User: The target is the head-tail adaptor protein from Streptomyces: MFGASPLLDQTVQHIARHEGEDDRGNDAWIEADPVDVERCSVQPLDSVEYLTSASNQIVSRWQFFGPPDMGLSGTDLIAVDGARYEVDGKPGIVRSLAPFLAHTSAILKEYTG

The starting nanobody, numbered sequentially along its chain, is: QVQLVESGGGSVQAGGSLRLSCAASGSTSNIHEMGWYRQAPGKQRELVAAITWFGEIYYADFVKGRFTISRDNAKNTVYLQMNSLKPEDTAVYYCKALSLIYPGSPDDADYWGQGTQVTVSS

Backbone model:
Amino acid sequence: MFGASPLLDQTVQHIARHEGEDDRGNDAWIEADPVDVERCSVQPLDSVEYLTSASNQIVSRWQFFGPPDMGLSGTDLIAVDGARYEVDGKPGIVRSLAPFLAHTSAILKEYTG
Amino acid sequence: QVQLVESGGGSVQAGGSLRLSCAASGSTSNIHEMGWYRQAPGKQRELVAAITWFGEIYYADFVKGRFTISRDNAKNTVYLQMNSLKPEDTAVYYCKALSLIYPGSPDDADYWGQGTQVTVSS
């Protein structure tokens, strides 16, 4: 909290996905139209903190915060600054001392397609 | 581990001012919110003010613009400036922090300070 404190000053695109079929009839995730979501924060995480797995693989991750009512699902995408991200795991609600200051929290990884 | 230390409490006459400080130490990088509670004798502890990592602020209705929460990131410290103090503001004031268990965790832990006494005499 007290180092470089990010602001909730990013607008991201929330891209919901649902199960469906591609043009060949194969199972695929179908992207909904993007929805702009204000008051978000997308910040890179230290790669060393991601080395909690048994592998020594370094994988880039981002910390996402957004409004508590955005309805983010673990299968959705976030687009911001020309990059697309998928949720790594499940989103959660980070509580607040005051109920209306809760935030959606998620870990993101880069999505290329 | 997070430790919180309050200071700046004391006795003042009604209409006076005090500035409370809450210095955080230990693993402070995952603190995402801090706030002030107060507890008067025979009453339940009540939230006074809170500030998030992003600078969002809450004040309880009874504050009525008299108190201001702020932070100094370089000192890992949160302040409560209390102006126009009234006898009914007499209480022990506690600092509280919410800290993520780890970066990106949906879970967090609570930390409390030991409290600092504020006494407002008429």

Expert: All structures and binding effects here are computed rather than measured, so they may be mistaken.

User: What does W53M do in the binder's CDR2?

Expert: The modelled interaction gets stronger, and this design becomes the running best. Methionine keeps tryptophan's contacts with target M1, P6 and F65 but lets go of S5. Binder Y58 picks up target P99, while binder S29 loses its backbone hydrogen bond to M1. A flexible hydrophobic chain may settle among these residues more easily than a rigid double ring.

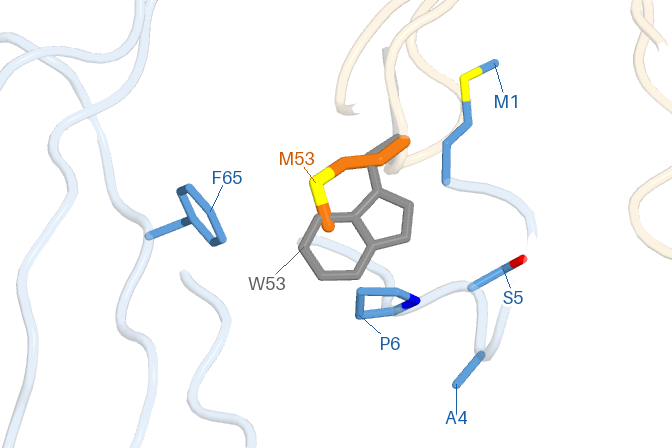
W53M beside target M1, P6 and F65, with the old side chain gray, the new one orange and target residues blue. In every panel, a dashed line is a polar contact in that particular model; the text counts only contacts that most of the models share.

User: And M53Y at the same position?

Expert: It ranks lower, so methionine stays. Tyrosine touches target M1 and P6 and bonds to S5 through its backbone, but misses F65. Binder I31 also loses its backbone hydrogen bond to M1. Binder R71 gains a bond to S5, yet these polar additions apparently do not make up for the losses.

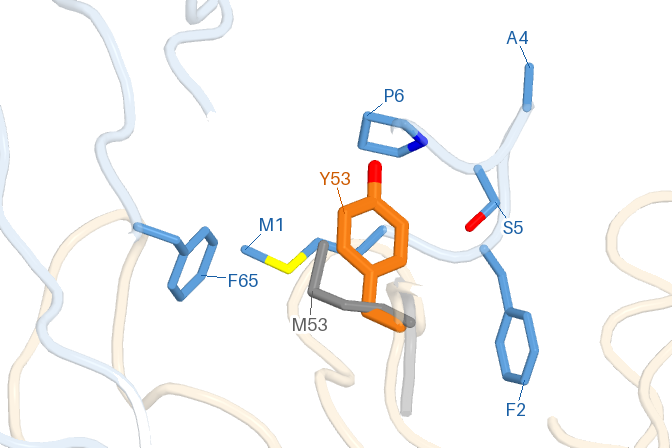
M53Y among target M1, S5, P6 and F65.

User: What happens with E33R in CDR1?

Expert: Predicted affinity falls, and E33 is retained. Glutamate lies against target S96 and L97, hydrogen bonding to S96 and the L97 backbone. Arginine still touches L97 but bonds instead to H103 and the backbones of R95 and L101. Binder L98 and L100 lose contact with target S96 and V94, respectively. The long, positive side chain seems a poor replacement for an acid that accepts hydrogen bonds here.

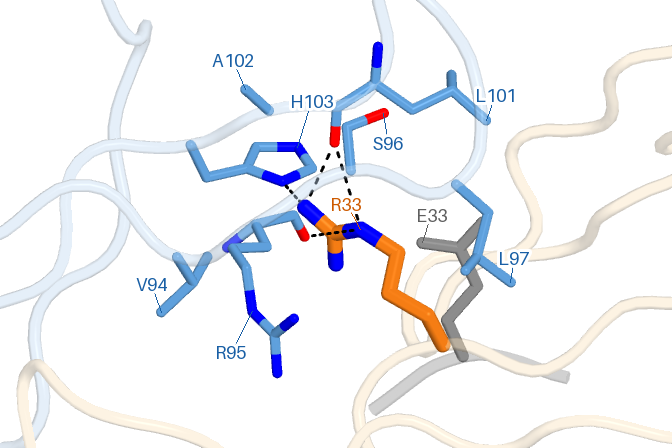
E33R with target R95, S96, L97, L101 and H103.

User: How does P106A in CDR3 fare?

Expert: This is a better predicted binder, making W53M+P106A the running best. Proline and alanine both rest against target G92, so the contacts do not explain the gain. Removing proline's backbone constraint may let the loop sit more comfortably.

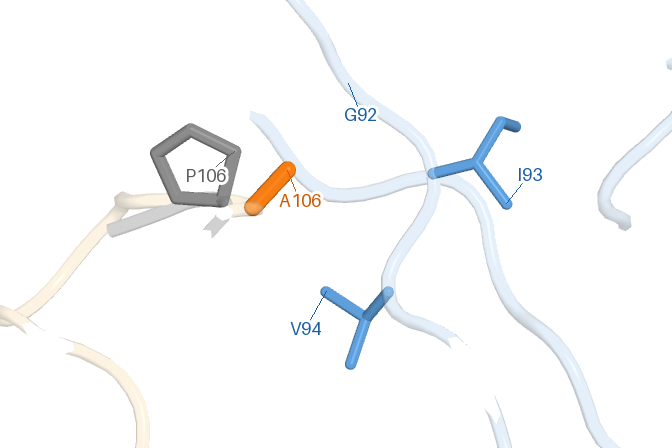
P106A next to target G92, I93 and V94.

User: What about F54Y in CDR2?

Expert: The predicted effect is strongly negative, and phenylalanine stays. F54 sits among target P6, L7, L8, F65 and H103. Tyrosine keeps these neighbors except L7, and its hydroxyl finds no hydrogen bond with the target. The likely reading is a snug, largely hydrophobic pocket with no room or partner for an extra polar group.

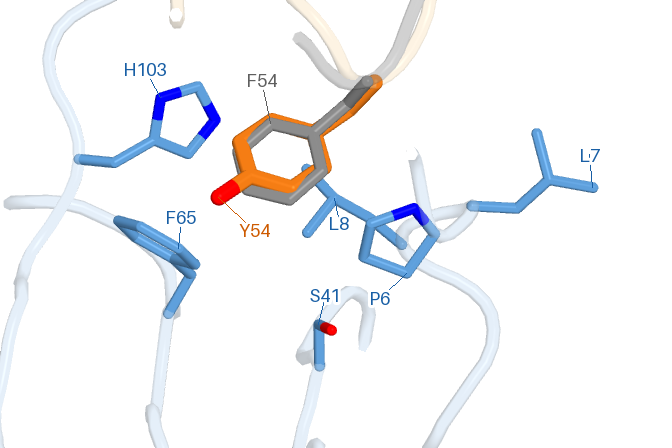
F54Y amid target P6, L7, L8, F65 and H103.

User: Does H32Y in CDR1 change anything?

Expert: The design ranks about the same, so H32 remains. Both rings touch target V94, and tyrosine adds a hydrogen bond to the R95 backbone. In CDR3, binder G104 loses its backbone bond to target Q63, while binder S105 gains one to the target's own S105. These exchanges appear to cancel.

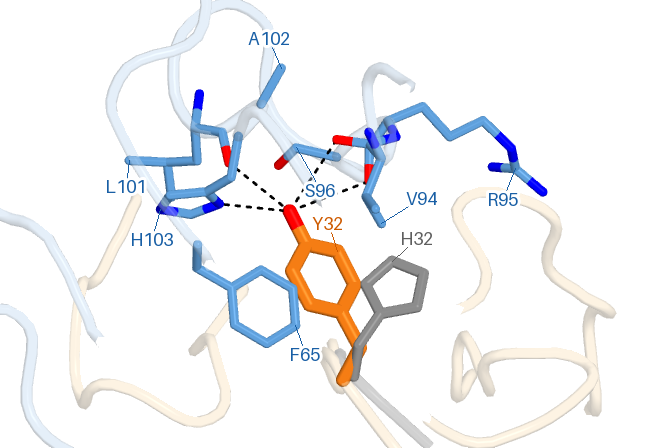
H32Y near target F65, V94 and R95.

User: What is the effect of E33D?

Expert: Predicted affinity holds steady, and the running best keeps glutamate. Aspartate reproduces the contacts and hydrogen bonds with target S96 and L97, though binder L47 slips away from L97. This suggests that the carboxylate matters more than the exact length of the chain carrying it.

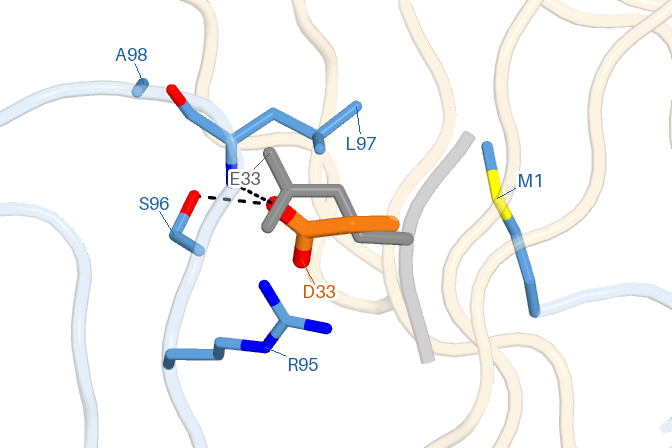
E33D alongside target S96 and L97.

User: And S105D in the binder's CDR3?

Expert: The predicted effect is neutral, and the substitution is not carried forward. Serine and aspartate alike only graze target V94 and S105, so the new charge seems to have little to interact with.

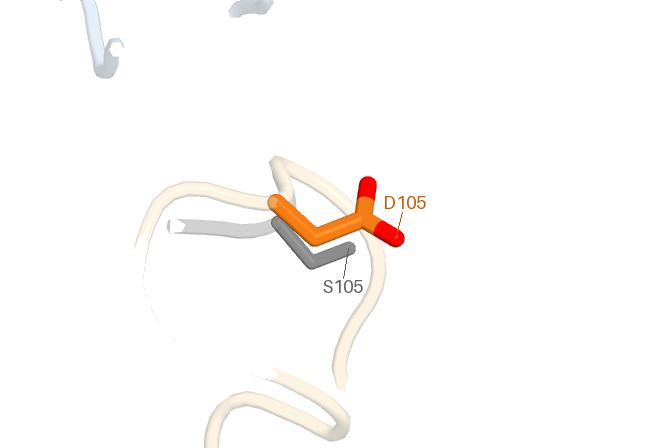
S105D, with no target residue near enough to be drawn.

User: What does K96T do in CDR3?

Expert: The modelled interaction is essentially unchanged, so lysine stays. K96 touches target L97 but also places a positive charge near target R95. Threonine removes that pairing and makes no lasting contact, while binder E33, L47 and A50 also lose packing against L97. Relief from repulsion may be offset by poorer coverage of this leucine.

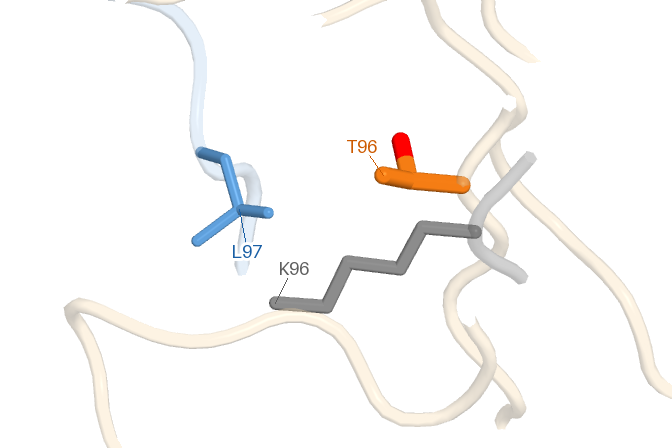
K96T beside target L97.

User: How about D108P, also in CDR3?

Expert: Predicted affinity rises, and W53M+P106A+D108P becomes the running best. Aspartate forms a salt bridge with target R95. Proline gives that up but lies against both R95 and V94. Farther away, binder H32 gains contact with target F65 and a hydrogen bond to H103, and binder T52 also reaches H103. The benefit may come from how the whole nanobody seats itself, with binder D110 still supplying a salt bridge to R95.

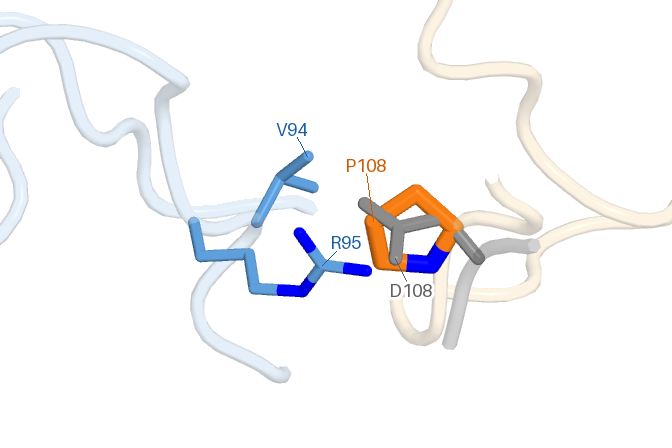
D108P against target V94 and R95.

User: What comes of E56P in CDR2?

Expert: The design ranks far lower, and E56 is kept. Glutamate rests against target L101 and hydrogen bonds to H103, whereas proline only brushes L101. Binder H32 also loses its links to target F65 and H103. Proline cannot replace the side-chain hydrogen bond and may distort the CDR2 backbone too.

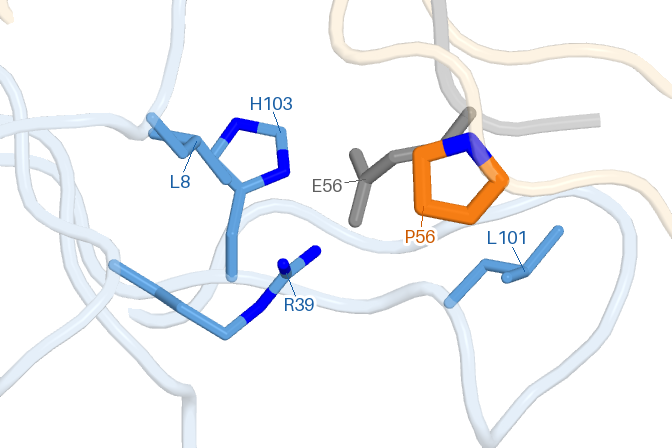
E56P with target L8, L101 and H103.

User: And P108N?

Expert: The modelled interaction gets weaker, so proline stays. Asparagine hydrogen bonds to the backbone of target R95 but loses proline's packing against V94 and R95. The contacts that arrived with proline, from binder H32 to target F65 and H103 and from binder T52 to H103, disappear as well.

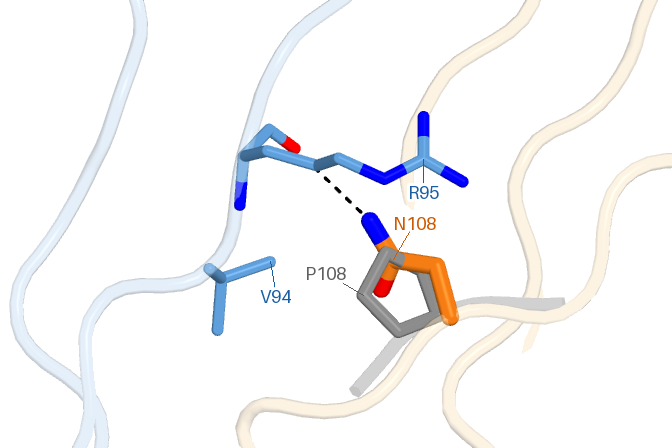
P108N beside target V94 and R95.

User: How does P108S compare?

Expert: It ranks about level with the running best, which keeps P108. Serine trades proline's packing for a hydrogen bond to target R95, and binder A106 gains contact with target I93. Unlike asparagine, it preserves the H32 and T52 contacts with target H103. Proline itself thus seems dispensable, and the favored residues may be compact ones that allow this seating.

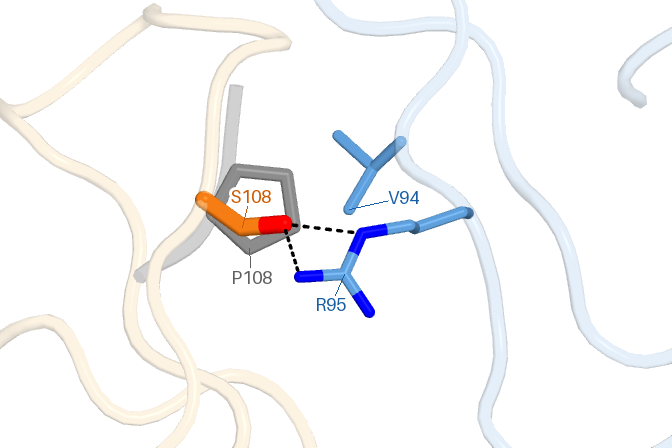
P108S next to target V94 and R95.

User: What does L100F do in CDR3?

Expert: It gives a poorer predicted binder, and leucine is retained. Both side chains touch target F65 and V94, but with phenylalanine, binder T52 loses target H103 and binder A106 loses G92. The larger ring probably nudges other parts of the interface apart without reaching any new partner.

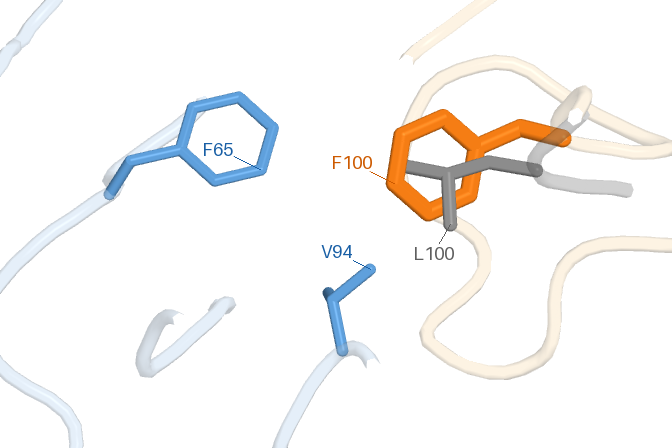
L100F by target F65 and V94.

User: Back in CDR2, what about M53F?

Expert: Predicted affinity drops, so M53 stays. Phenylalanine touches target S5 and P6 but loses M1 and F65, and a new contact between binder E56 and target L8 does not compensate. Tryptophan, tyrosine and phenylalanine all trail methionine here, which supports the idea that this site prefers a flexible chain to a ring.

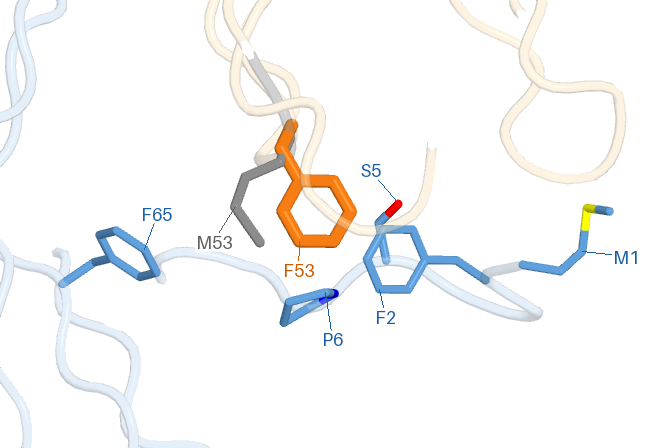
M53F among target M1, S5, P6 and F65.

User: What happens with A106F?

Expert: The ranking hardly moves, and alanine is kept. Phenylalanine maintains the contact with target G92 and extends to P91, while binder M53 loses target F65. Since small and large side chains do similarly well here, the earlier gain plausibly comes from removing proline.

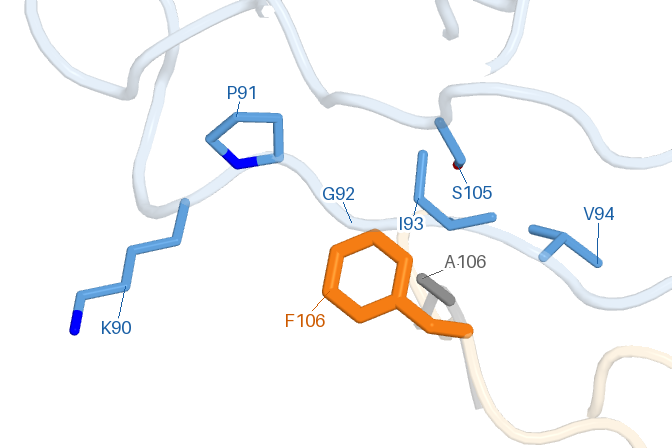
A106F near target P91 and G92.

User: And E33Y?

Expert: The modelled interaction gets much weaker, leaving glutamate in place. Tyrosine still touches target S96 but loses the L97 contact and the hydrogen bonds to both residues. Binder L98 also parts from target R95. Among the residues tried here, only the acids preserve those bonds, which likely explains their advantage.

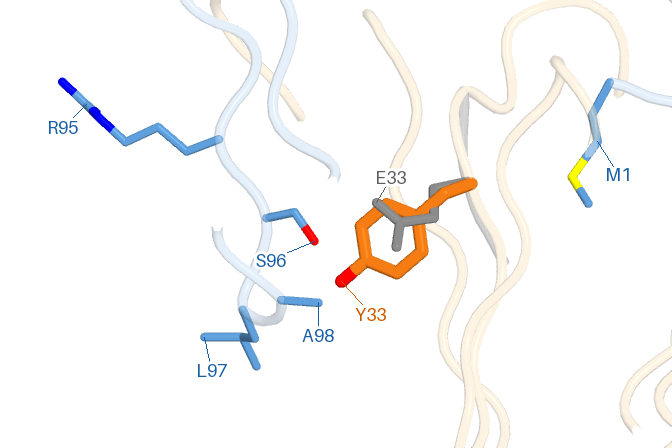
E33Y with target R95, S96 and L97.

User: What is the outcome of Y102W in CDR3?

Expert: Predicted affinity is about the same, and tyrosine stays. Neither ring makes lasting contact with the target, so the extra bulk appears to add nothing. Binder M53 loses contact with target F65, without an evident cost.

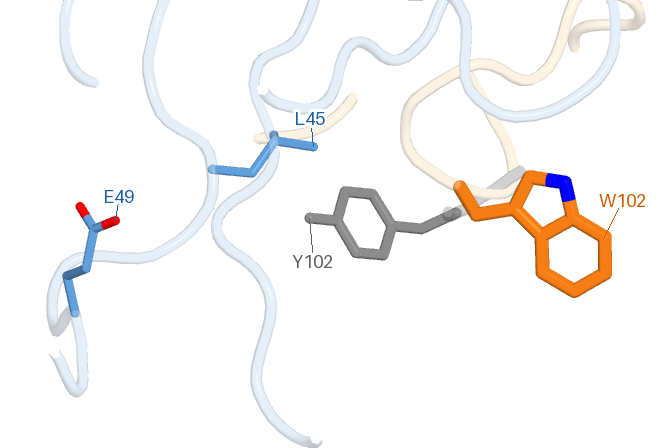
Y102W with target L45 and E49.

User: Which design is best overall?

Expert: W53M+P106A+D108P ranks far higher than the starting nanobody, and its interface is predicted with confidence. Its sequence is: QVQLVESGGGSVQAGGSLRLSCAASGSTSNIHEMGWYRQAPGKQRELVAAITMFGEIYYADFVKGRFTISRDNAKNTVYLQMNSLKPEDTAVYYCKALSLIYPGSADPADYWGQGTQVTVSS

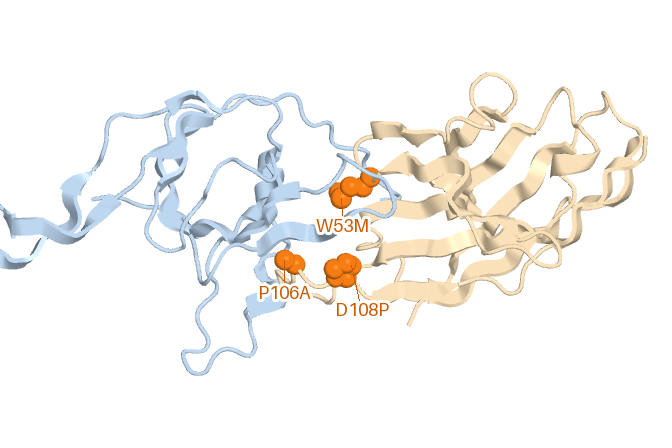
The whole final complex, with the target pale blue, the binder pale orange and side chains that differ from the start as orange spheres.

User: What does this target want from a binder?

Expert: The predictions favor well-fitted hydrophobic side chains around the target's N-terminal segment and F65: flexible methionine at binder position 53, phenylalanine at 54, and leucine at 100, which also covers target V94. Binder I31, M34, N73, N76 and V78 cover target M1 and F2, though no substitution tests them.

They also favor an acid at binder position 33, glutamate or aspartate, to hydrogen bond with target S96 and the L97 backbone. Target H103 is held by binder E56 and H32, with T52 alongside. In CDR3, alanine or phenylalanine suits position 106, and proline or serine suits 108, while the untested D110 pairs with target R95. The substitutions tried at binder positions 96, 102 and 105 make little predicted difference.

The predictions argue against aromatic rings at binder position 53, tyrosine at 54, arginine or tyrosine at 33, phenylalanine at 100, proline at 56 or 106, and aspartate or asparagine at 108. A new hydrogen bond or a larger side chain is not expected to help if it displaces the contacts around it.